User: The target is a helix-turn-helix domain containing protein: MSPQAQKLLKYLKKHKKIQPLEALKELGIYRLSARILDLRNDGISITTNRIQVKNRQKEICVVAEYKLEAR

The starting design is a 90-residue minibinder: GKLYSREEASALIRELMVAFYGYDPNKASKEEEKKFEELFKLISRAILEELGGKAATMDEIIKHFAELMKELVGMPPAIEAAIKKVKKKQ

Here is the predicted structure of the unmutated complex.
């Protein structure tokens, strides 16, 4: 398991969920979706939620939120 | 194409972010300026690190900007609009 994937798993065990900006800011992870896939390939149960937000230009954006599931 | 130094790449990334966020330094509050500058440092560092500290073409910098912003916000039309605006200024 890569160092970034290890950091991500530790964060999720403590905080339960994460969004891409949090991953960049807190963990230095550039591509959160790729690291989530790494954890899933290692058998970690993670669900993805899609959250709609508006940017400053009032365009609708869709961001991922990843949640660690028990088990 | 032109090879951008680290400072030139950073300036280009800043222009892309200004266009994407609609940031106006003449109208921004002190809190908005602080948040924008913090976000700029994070995004520019991430892109420059992905480039490996080497000089890069404009297209390479824009490619990494687009990829990172799609990951962070997932909104291709706003990203494309920012790219077009900055390319016209160059």
């Amino acid at each position: 398991m890569s160092p970034q994937a290890q950091k991500l798993l530790k964060y999720l065990k403590k905080h339960k969920k994460i969004q891409p900006l949090e991953a960049l800011k807190e963990l230095g992870i550039y591509r959160l979706s790729a690291r989530i896939l790494d954890l899933r390939n290692d058998g970690i149960s993670i669900t993805t939620n899609r959250i709609q937000v508006k940017n400053r230009q009032k365009e609708i954006c869709v961001v991922a939120e990843y949640k660690l599931e028990a088990r | 194409g032109k090879l951008y130094s680290r400072e030139e790449a950073s300036a280009l990334i800043r222009e892309l972010m200004v266009a994407f966020y609609g940031y106006d330094p003449n109208k921004a509050s002190k809190e908005e300026e602080k948040k924008f500058e913090e976000l700029f440092k994070l995004i520019s560092r991430a892109i420059l690190e992905e480039l490996g500290g080497k000089a890069a073409t404009m297209d390479e910098i824009i490619k990494h900007f687009a990829e990172l912003m799609k990951e962070l916000v997932g909104m291709p039309p706003a990203i494309e609009a920012a790219i077009k605006k900055v390319k016209k200024k160059q």

Where do they meet?

Reply: The structures and binding effects described here are all computed, with none measured in a laboratory. The binder mainly uses helices 2 and 3. Its Leu39, Leu42 and Leu72 cover target Pro20, Leu21, Leu24 and Lys25, while its Ala46, Glu50, His64 and Leu68 surround target Tyr30. Binder Glu32 and Glu67 form salt bridges with target Arg56 and Arg31 respectively, and binder Glu71 hydrogen-bonds to target Leu32 and Ser33.

User: Which way does affinity move with A46V, L68I and M75Y?

Reply: Ala46 in helix 2 rests on target Leu24 and Tyr30, Leu68 in helix 3 on that same tyrosine, and loop residue Met75 on target Ile60 and Cys61. Predicted affinity stays about level, so the start remains the parent, the design on which further swaps are made. Val46 and Ile68 keep the old contacts, probably because they are similarly nonpolar, while Tyr75 only grazes target Glu59.

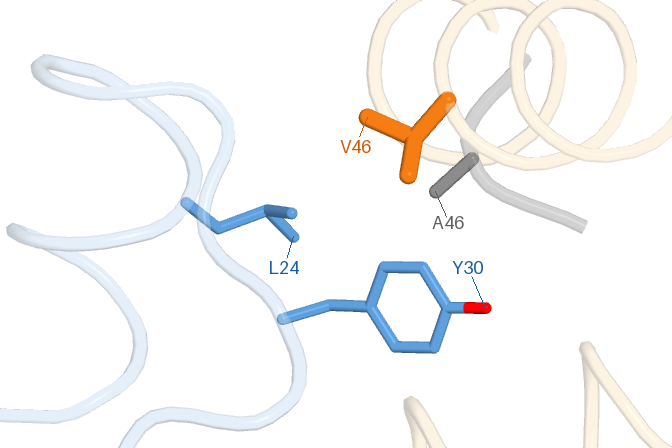
A46V is shown by target Leu24 and Tyr30, with the old side chain gray, the new one orange and target residues blue. In every panel, a dashed line is a polar contact in that particular model; the text follows the consensus of the predictions, so the two can differ.

User: Does the L72V, V73F variant bind more tightly than the parent?

Reply: In helix 3, Leu72 lies against target Pro20 and Leu21, and Val73 skims target Cys61 through Val63. Yes, predicted binding is tighter, and this becomes the parent. Val72 adds target Leu24 and Tyr30, Phe73 meets target Leu21, and binder His64 gains hydrogen bonds to target Tyr30 and Arg31. The pair seems to fit the hydrophobic patch better, though neither swap is tested alone.

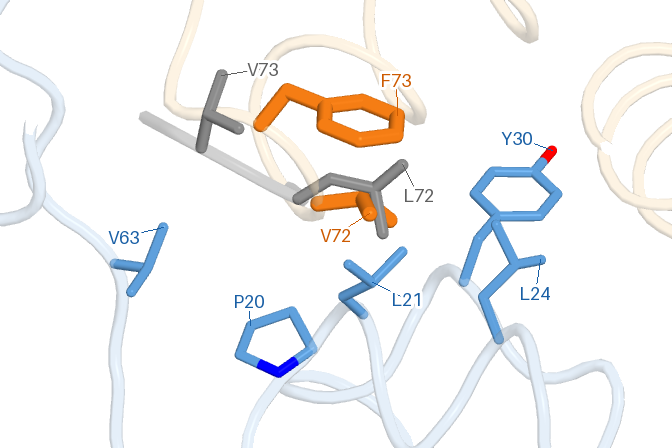
L72V and V73F appear with target Pro20, Leu21, Leu24, Tyr30 and Val63.

User: Say what E49Q, L68R and G74Q do to the interaction.

Reply: Glu49 has no lasting contact, Leu68 leans on target Tyr30, and loop residue Gly74 brushes target Cys61 and Val63. The modelled interaction loosens greatly, with no reliable placement of the binder. A charged arginine in the packing around the tyrosine is a plausible cause.

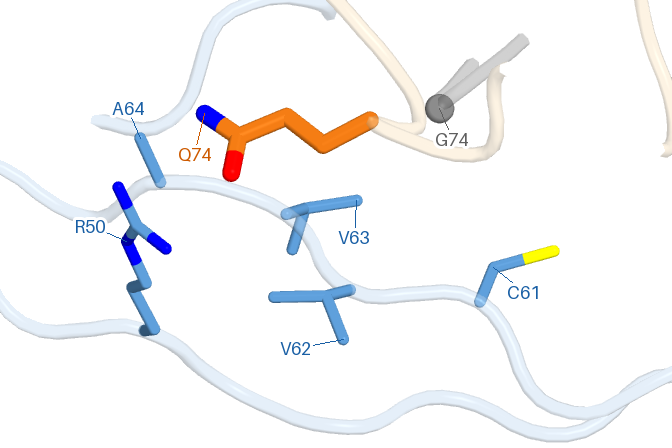
G74Q is shown near target Arg50 and Cys61 through Ala64.

User: Do A46G and E50Q make a better or a worse binder?

Reply: Both helix 2 residues touch target Tyr30, and Glu50 forms a salt bridge with target Arg31. The prediction is a worse binder. The pose shifts, Gly46 hardly reaches the tyrosine, Gln50 has no stable partner, and binder His64 loses its hydrogen bonds. In this parent, the salt bridge may help hold that polar network together.

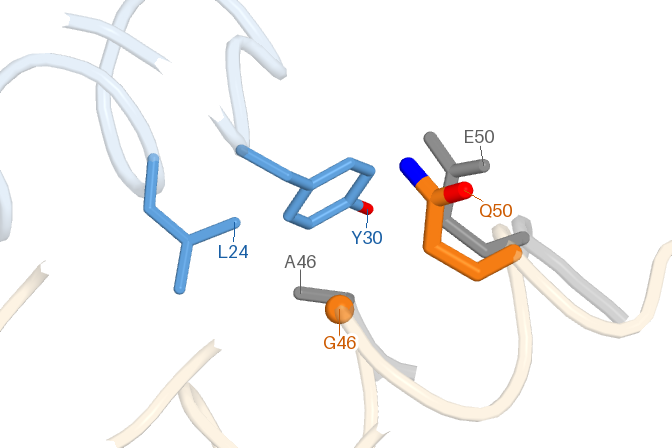
E50Q and A46G appear by target Leu24 and Tyr30, with the old binder overlaid on the new pose.

User: Do E50K and E71Y weaken binding?

Reply: Glu50 pairs with target Arg31, and Glu71 in helix 3 hydrogen-bonds to the side chain and backbone of target Ser33. Yes, binding is predicted to weaken. The binder sits differently, with Lys50 disengaged and Tyr71 against target Arg56. Lysine may be repelled by target Arg31, and tyrosine is a poor substitute for a carboxylate.

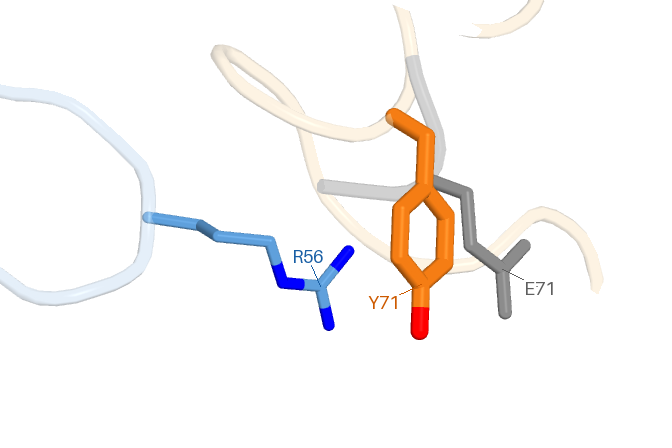
E71Y appears by target Arg56, with the old binder overlaid on the new pose.

User: Where does affinity go with L42I, H64F and F73T?

Reply: Leu42 in helix 2 contacts target Lys25, His64 in helix 3 bonds to target Tyr30 and Arg31, and Phe73 covers target Leu21. Computed affinity goes down. Ile42 adds target Leu24, but Phe64 makes only a backbone hydrogen bond to the tyrosine, and Thr73 just skims target Val62 and Val63. Binder Val72 also loses contacts, so poorer hydrophobic coverage may contribute.

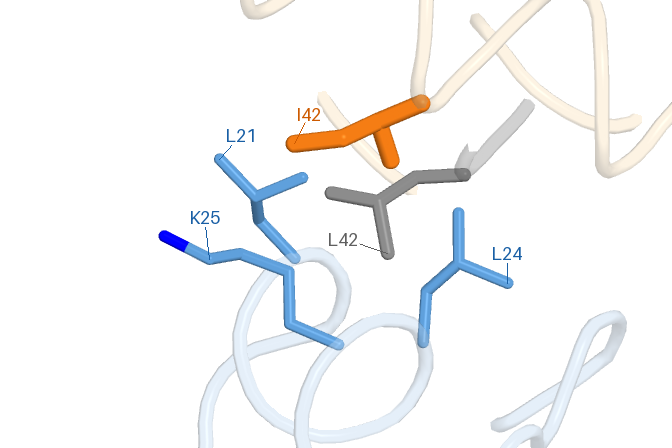
L42I is shown with target Leu21, Leu24 and Lys25.

User: Is the A46W, L68M, E71M variant tighter than the parent?

Reply: Ala46 and Leu68 flank target Tyr30, and Glu71 bonds to target Ser33. No, predicted binding is far weaker, and no trustworthy arrangement emerges. Tryptophan may crowd the tyrosine, and methionine cannot reproduce the glutamate's hydrogen bonds.

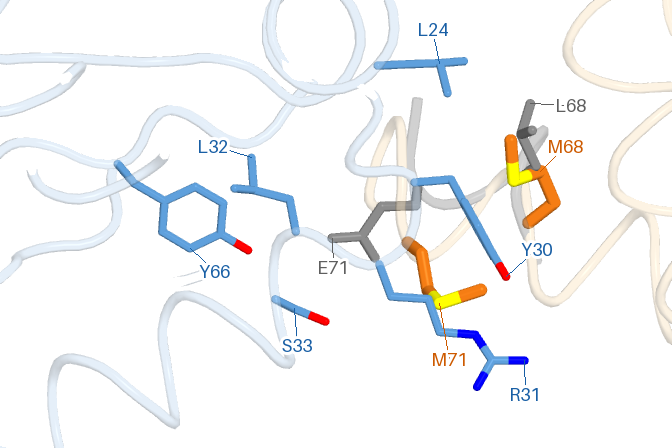
E71M and L68M appear with target Leu24 and Tyr30 through Ser33.

User: What do L42P and E71H do to the interaction?

Reply: Leu42 rests on target Lys25, while Glu71 holds target Ser33. The computed interaction loosens sharply, leaving the binder's position uncertain. Proline probably disrupts helix 2, and histidine lacks the shape and negative charge of glutamate.

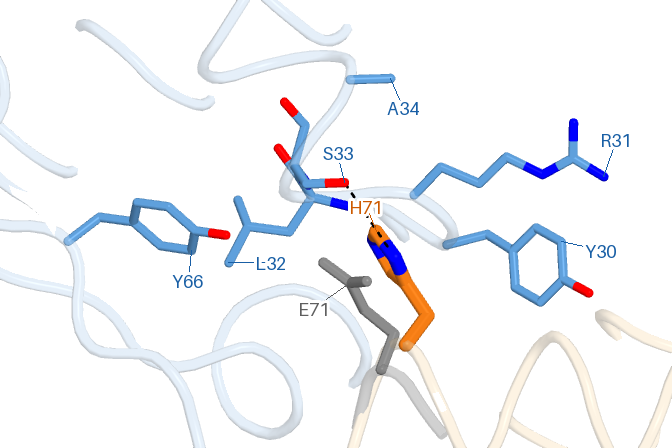
E71H is shown with target Tyr30 through Ala34 and Tyr66.

User: Is the binder better or worse with E49Q, L68I and E71Q?

Reply: Glu49 has no regular partner, Leu68 touches target Tyr30, and Glu71 bonds to target Ser33. It is predicted to be much worse, with no dependable pose. L68I was tolerated in an earlier combination, so suspicion falls on E71Q, which keeps the size but removes the charge.

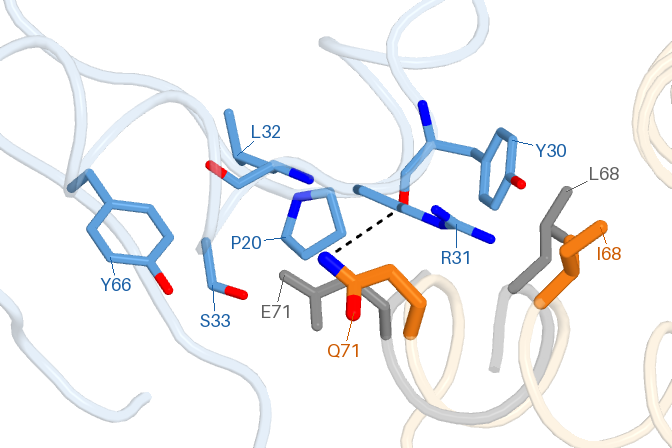
E71Q and L68I appear with target Pro20 and Tyr30 through Ser33.

User: Do E50Y and E67D make it a weaker binder?

Reply: Glu50 and Glu67 reach from helices 2 and 3 to form salt bridges with target Arg31. Yes, it is weaker in the predictions. Tyr50 still lies on target Tyr30, but both bridges go, and Asp67 scarcely reaches the arginine. Removing one acid and shortening the other probably leaves that charge poorly matched.

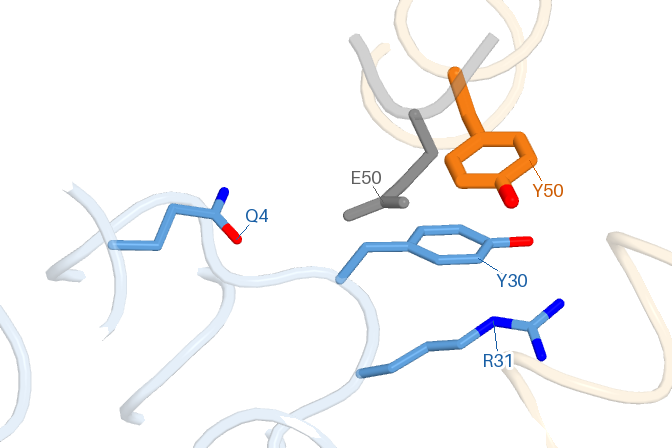
E50Y is shown with target Gln4, Tyr30 and Arg31.

User: In which direction do A46K and V72I move affinity?

Reply: Ala46 touches target Tyr30, and Val72 spans target Pro20, Leu21, Leu24 and Tyr30. Expected affinity falls. In a shifted pose, Lys46 lies along target Leu24 and Tyr30, Ile72 keeps only target Leu21, and binder Glu50 loses its salt bridge. The added bulk may push the helices out of place.

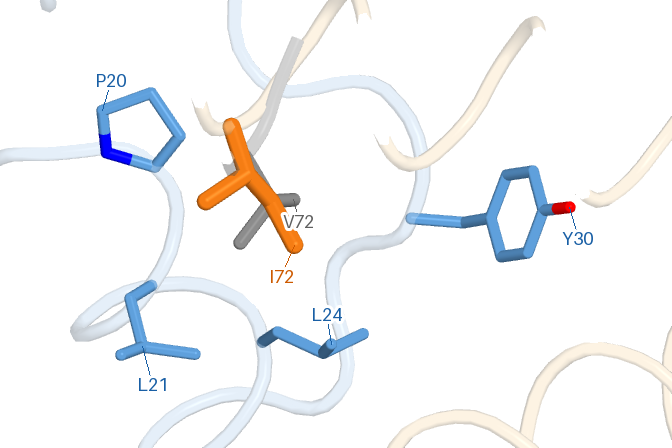
V72I appears with target Pro20, Leu21, Leu24 and Tyr30.

User: Does the A46G, E50Q, H64L variant bind more tightly than the parent?

Reply: Ala46, Glu50 and His64 all contact target Tyr30, and the latter two also engage target Arg31. Yes, it is predicted to bind far more tightly, and it becomes the parent. The pose shifts so that Gln50 and Leu64 both press on the tyrosine, with Leu64 also making a backbone hydrogen bond to it. Binder Phe73 moves from target Leu21 to Val63.

A46G and E50Q alone were unfavorable, so H64L makes the difference in this combination. Leucine probably supplies nonpolar packing where histidine depended on a polar network.

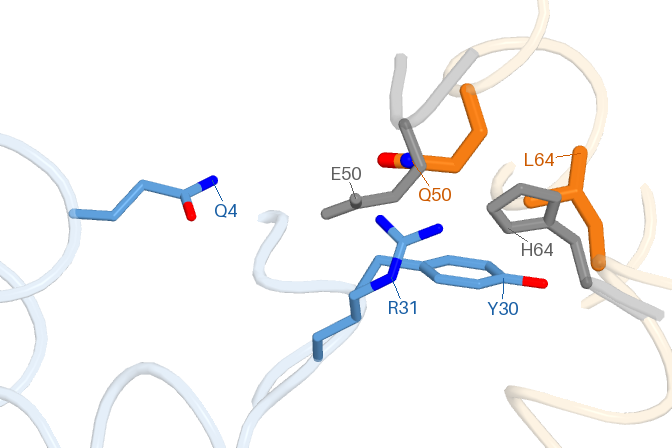
E50Q and H64L are shown with target Gln4, Tyr30 and Arg31.

User: Say how E67D and E71S affect the interaction.

Reply: Glu67 pairs with target Arg31. Glu71 lies against that arginine and bonds to the backbone of target Leu32 and Ser33, as well as the serine's hydroxyl. The predicted interaction is much looser, with no credible pose. Both replacements may be too short to reach those partners.

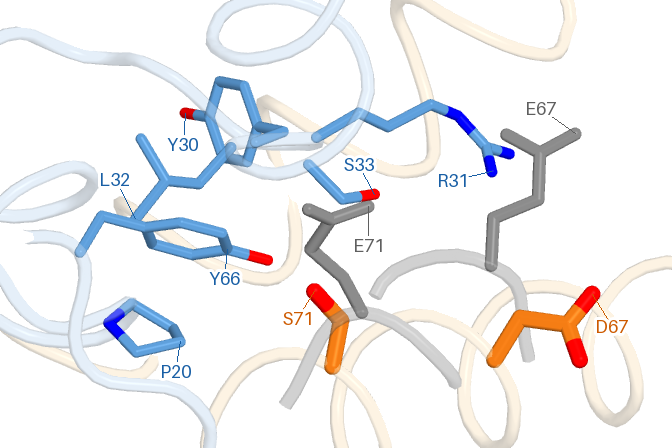
E71S and E67D appear with target Tyr30 through Ser33.

User: Do L42E, F65H and V72Q give a better or a worse binder?

Reply: Leu42 covers target Leu21, Leu24 and Lys25, Phe65 in helix 3 grazes target Tyr30, and Val72 touches target Leu21. A far worse binder is predicted, and its contacts cannot be assigned. Polar or charged groups probably shed water here without finding partners on the hydrophobic patch.

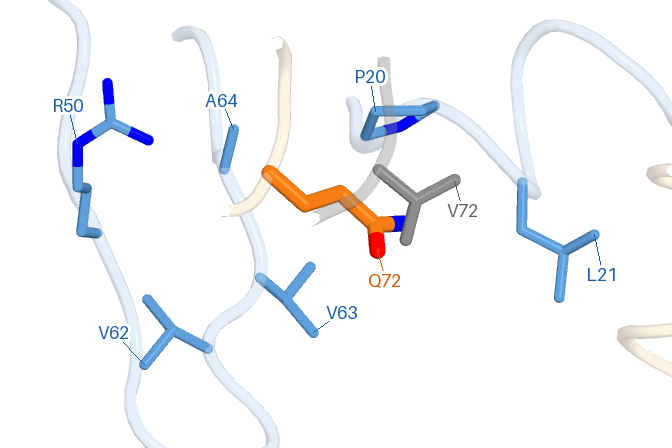
V72Q is shown with target Pro20, Leu21, Arg50 and Val62 through Ala64.

User: Is binding weaker with L39G, R45F and E71L?

Reply: In helix 2, Leu39 and Arg45 lightly touch target Leu21 and Lys25 respectively, while Glu71 bonds to target Leu32 and Ser33. Yes, modelled binding is much weaker, without a clear docking position. Leucine's side chain cannot accept hydrogen bonds, which is a likely cause, though glycine may also destabilize the helix.

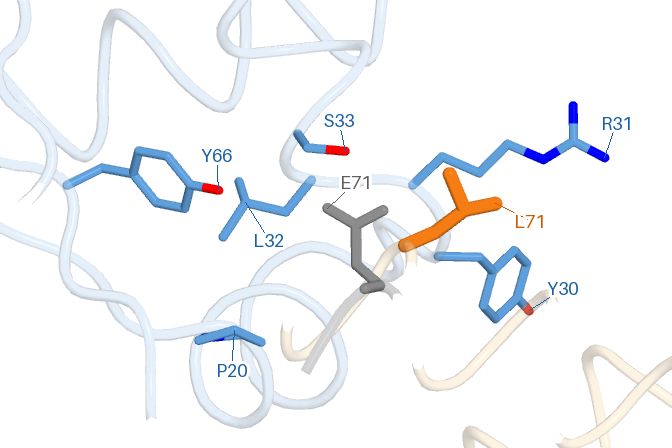
E71L appears with target Pro20, Tyr30 through Ser33, and Tyr66.

User: Which way does affinity move with V18L, G46V and E71D?

Reply: Val18 in helix 1 has no sustained contact, Gly46 brushes target Leu24 and Tyr30, and Glu71 holds target Leu32 and Ser33. Predicted affinity drops steeply, and the pose is unresolved. Aspartate keeps the charge, suggesting that reach matters too, although crowding by Val46 could contribute.

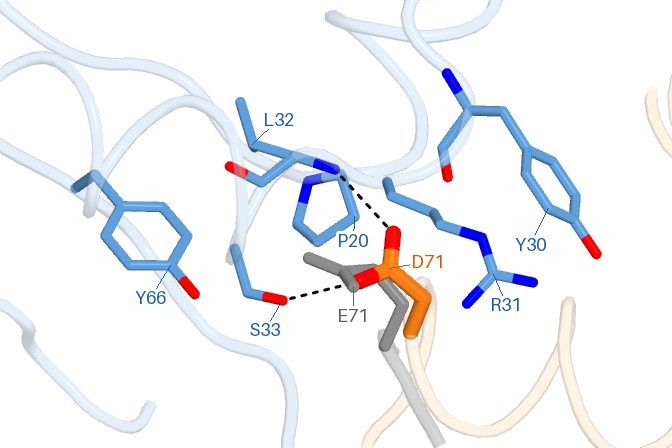
E71D is shown with target Tyr30 through Ser33 and Tyr66.

User: Does the G46L, L68E, E71Q variant bind more tightly?

Reply: Gly46 skims target Leu24 and Tyr30, Leu68 sits against both, and Glu71 bonds to target Leu32 and Ser33. No, computed binding is far weaker, with no convincing placement. Added bulk at 46, a new charge at 68 and a lost charge at 71 could each be responsible.

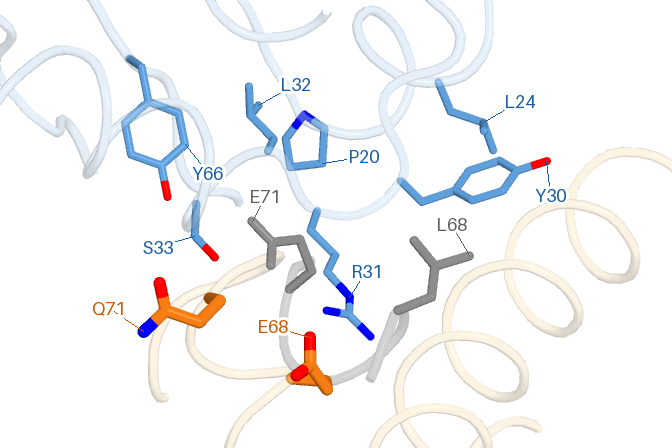
E71Q and L68E appear with target Leu24 and Tyr30 through Ser33.

User: What happens to the interaction with A55P, K63G and M75N?

Reply: Ala55 and Met75 lie in loops and Lys63 in helix 3, and none consistently touches the target in this parent. The predicted interaction tightens, making this the new parent. The new residues make no stable contacts either, but binder Gln50 gains a hydrogen bond to target Arg31, and binder Glu67 now nestles against that arginine. The effect may be indirect, through a small adjustment of the helices.

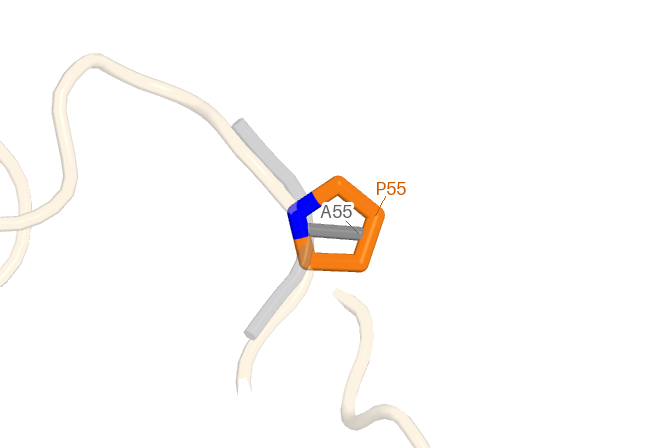
A55P is shown with no target residue close enough to draw.

User: Do F40H, K70S and P76E make the binder better or worse?

Reply: Phe40, Lys70 and Pro76 sit in helices 2, 3 and 4, all without lasting target contacts. A better binder is predicted, and these swaps are kept. Their replacements also lack regular partners on the target, so the contacts do not explain the gain.

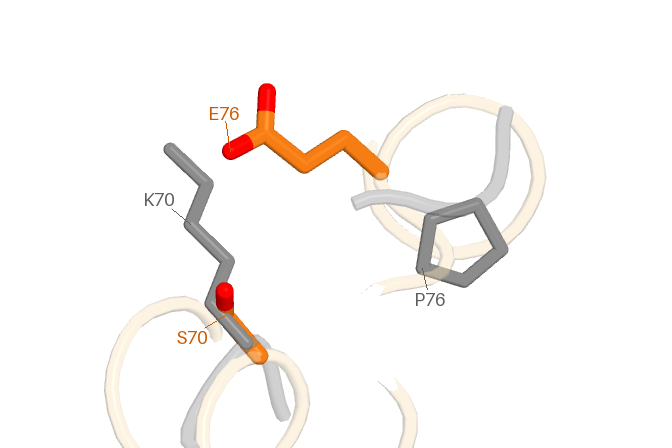
P76E and K70S are shown with no target residue close enough to draw.

User: Which design is best overall?

Reply: The one carrying L72V, V73F, A46G, E50Q, H64L, A55P, K63G, M75N, F40H, K70S and P76E, which is predicted to bind far better than the start.

Its sequence is: GKLYSREEASALIRELMVAFYGYDPNKASKEEEKKFEELHKLISRGILEQLGGKPATMDEIIGLFAELMSEVFGNEPAIEAAIKKVKKKQ

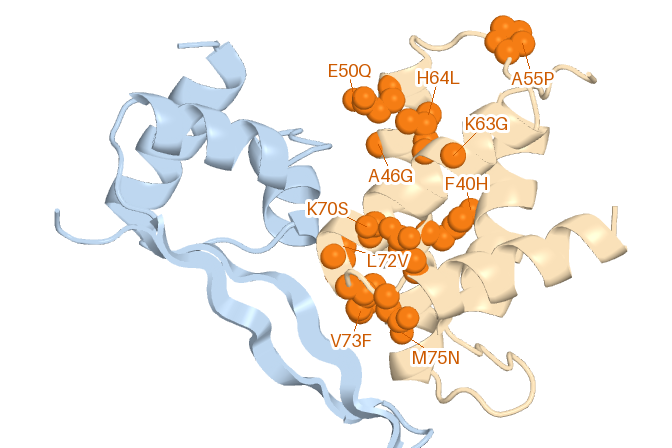
The final complex shows the target in pale blue and the binder in pale orange, with side chains that differ from the start as orange spheres.

User: What does this target want from a binder?

Reply: The predictions favor a closely fitted hydrophobic face. Binder Ile47, Gln50, Leu64 and Leu68 surround target Tyr30, while binder Leu42, Leu68 and Val72 together cover target Leu21 and Leu24. Leucine at 64 has the clearest support, in the company of Gly46 and Gln50. A compact Val72 and an aromatic Phe73 extend the face onto target Cys61 and Val63, with backbone hydrogen bonds to target Ala64 and Arg50.

Beside that face, they favor long acidic side chains: binder Glu67 for target Arg31, and binder Glu71 for target Leu32 and Ser33. Every variant replacing Glu71 loses predicted affinity, even with glutamine or aspartate, though each carries other swaps too. Binder position 50 can do without its charge when Leu64 is present.

The predictions argue against shortening those glutamates, placing charged or polar groups at 42, 68 or 72, adding large side chains at 46, or putting proline into helix 2. Because these swaps come in groups, each warning remains an inference.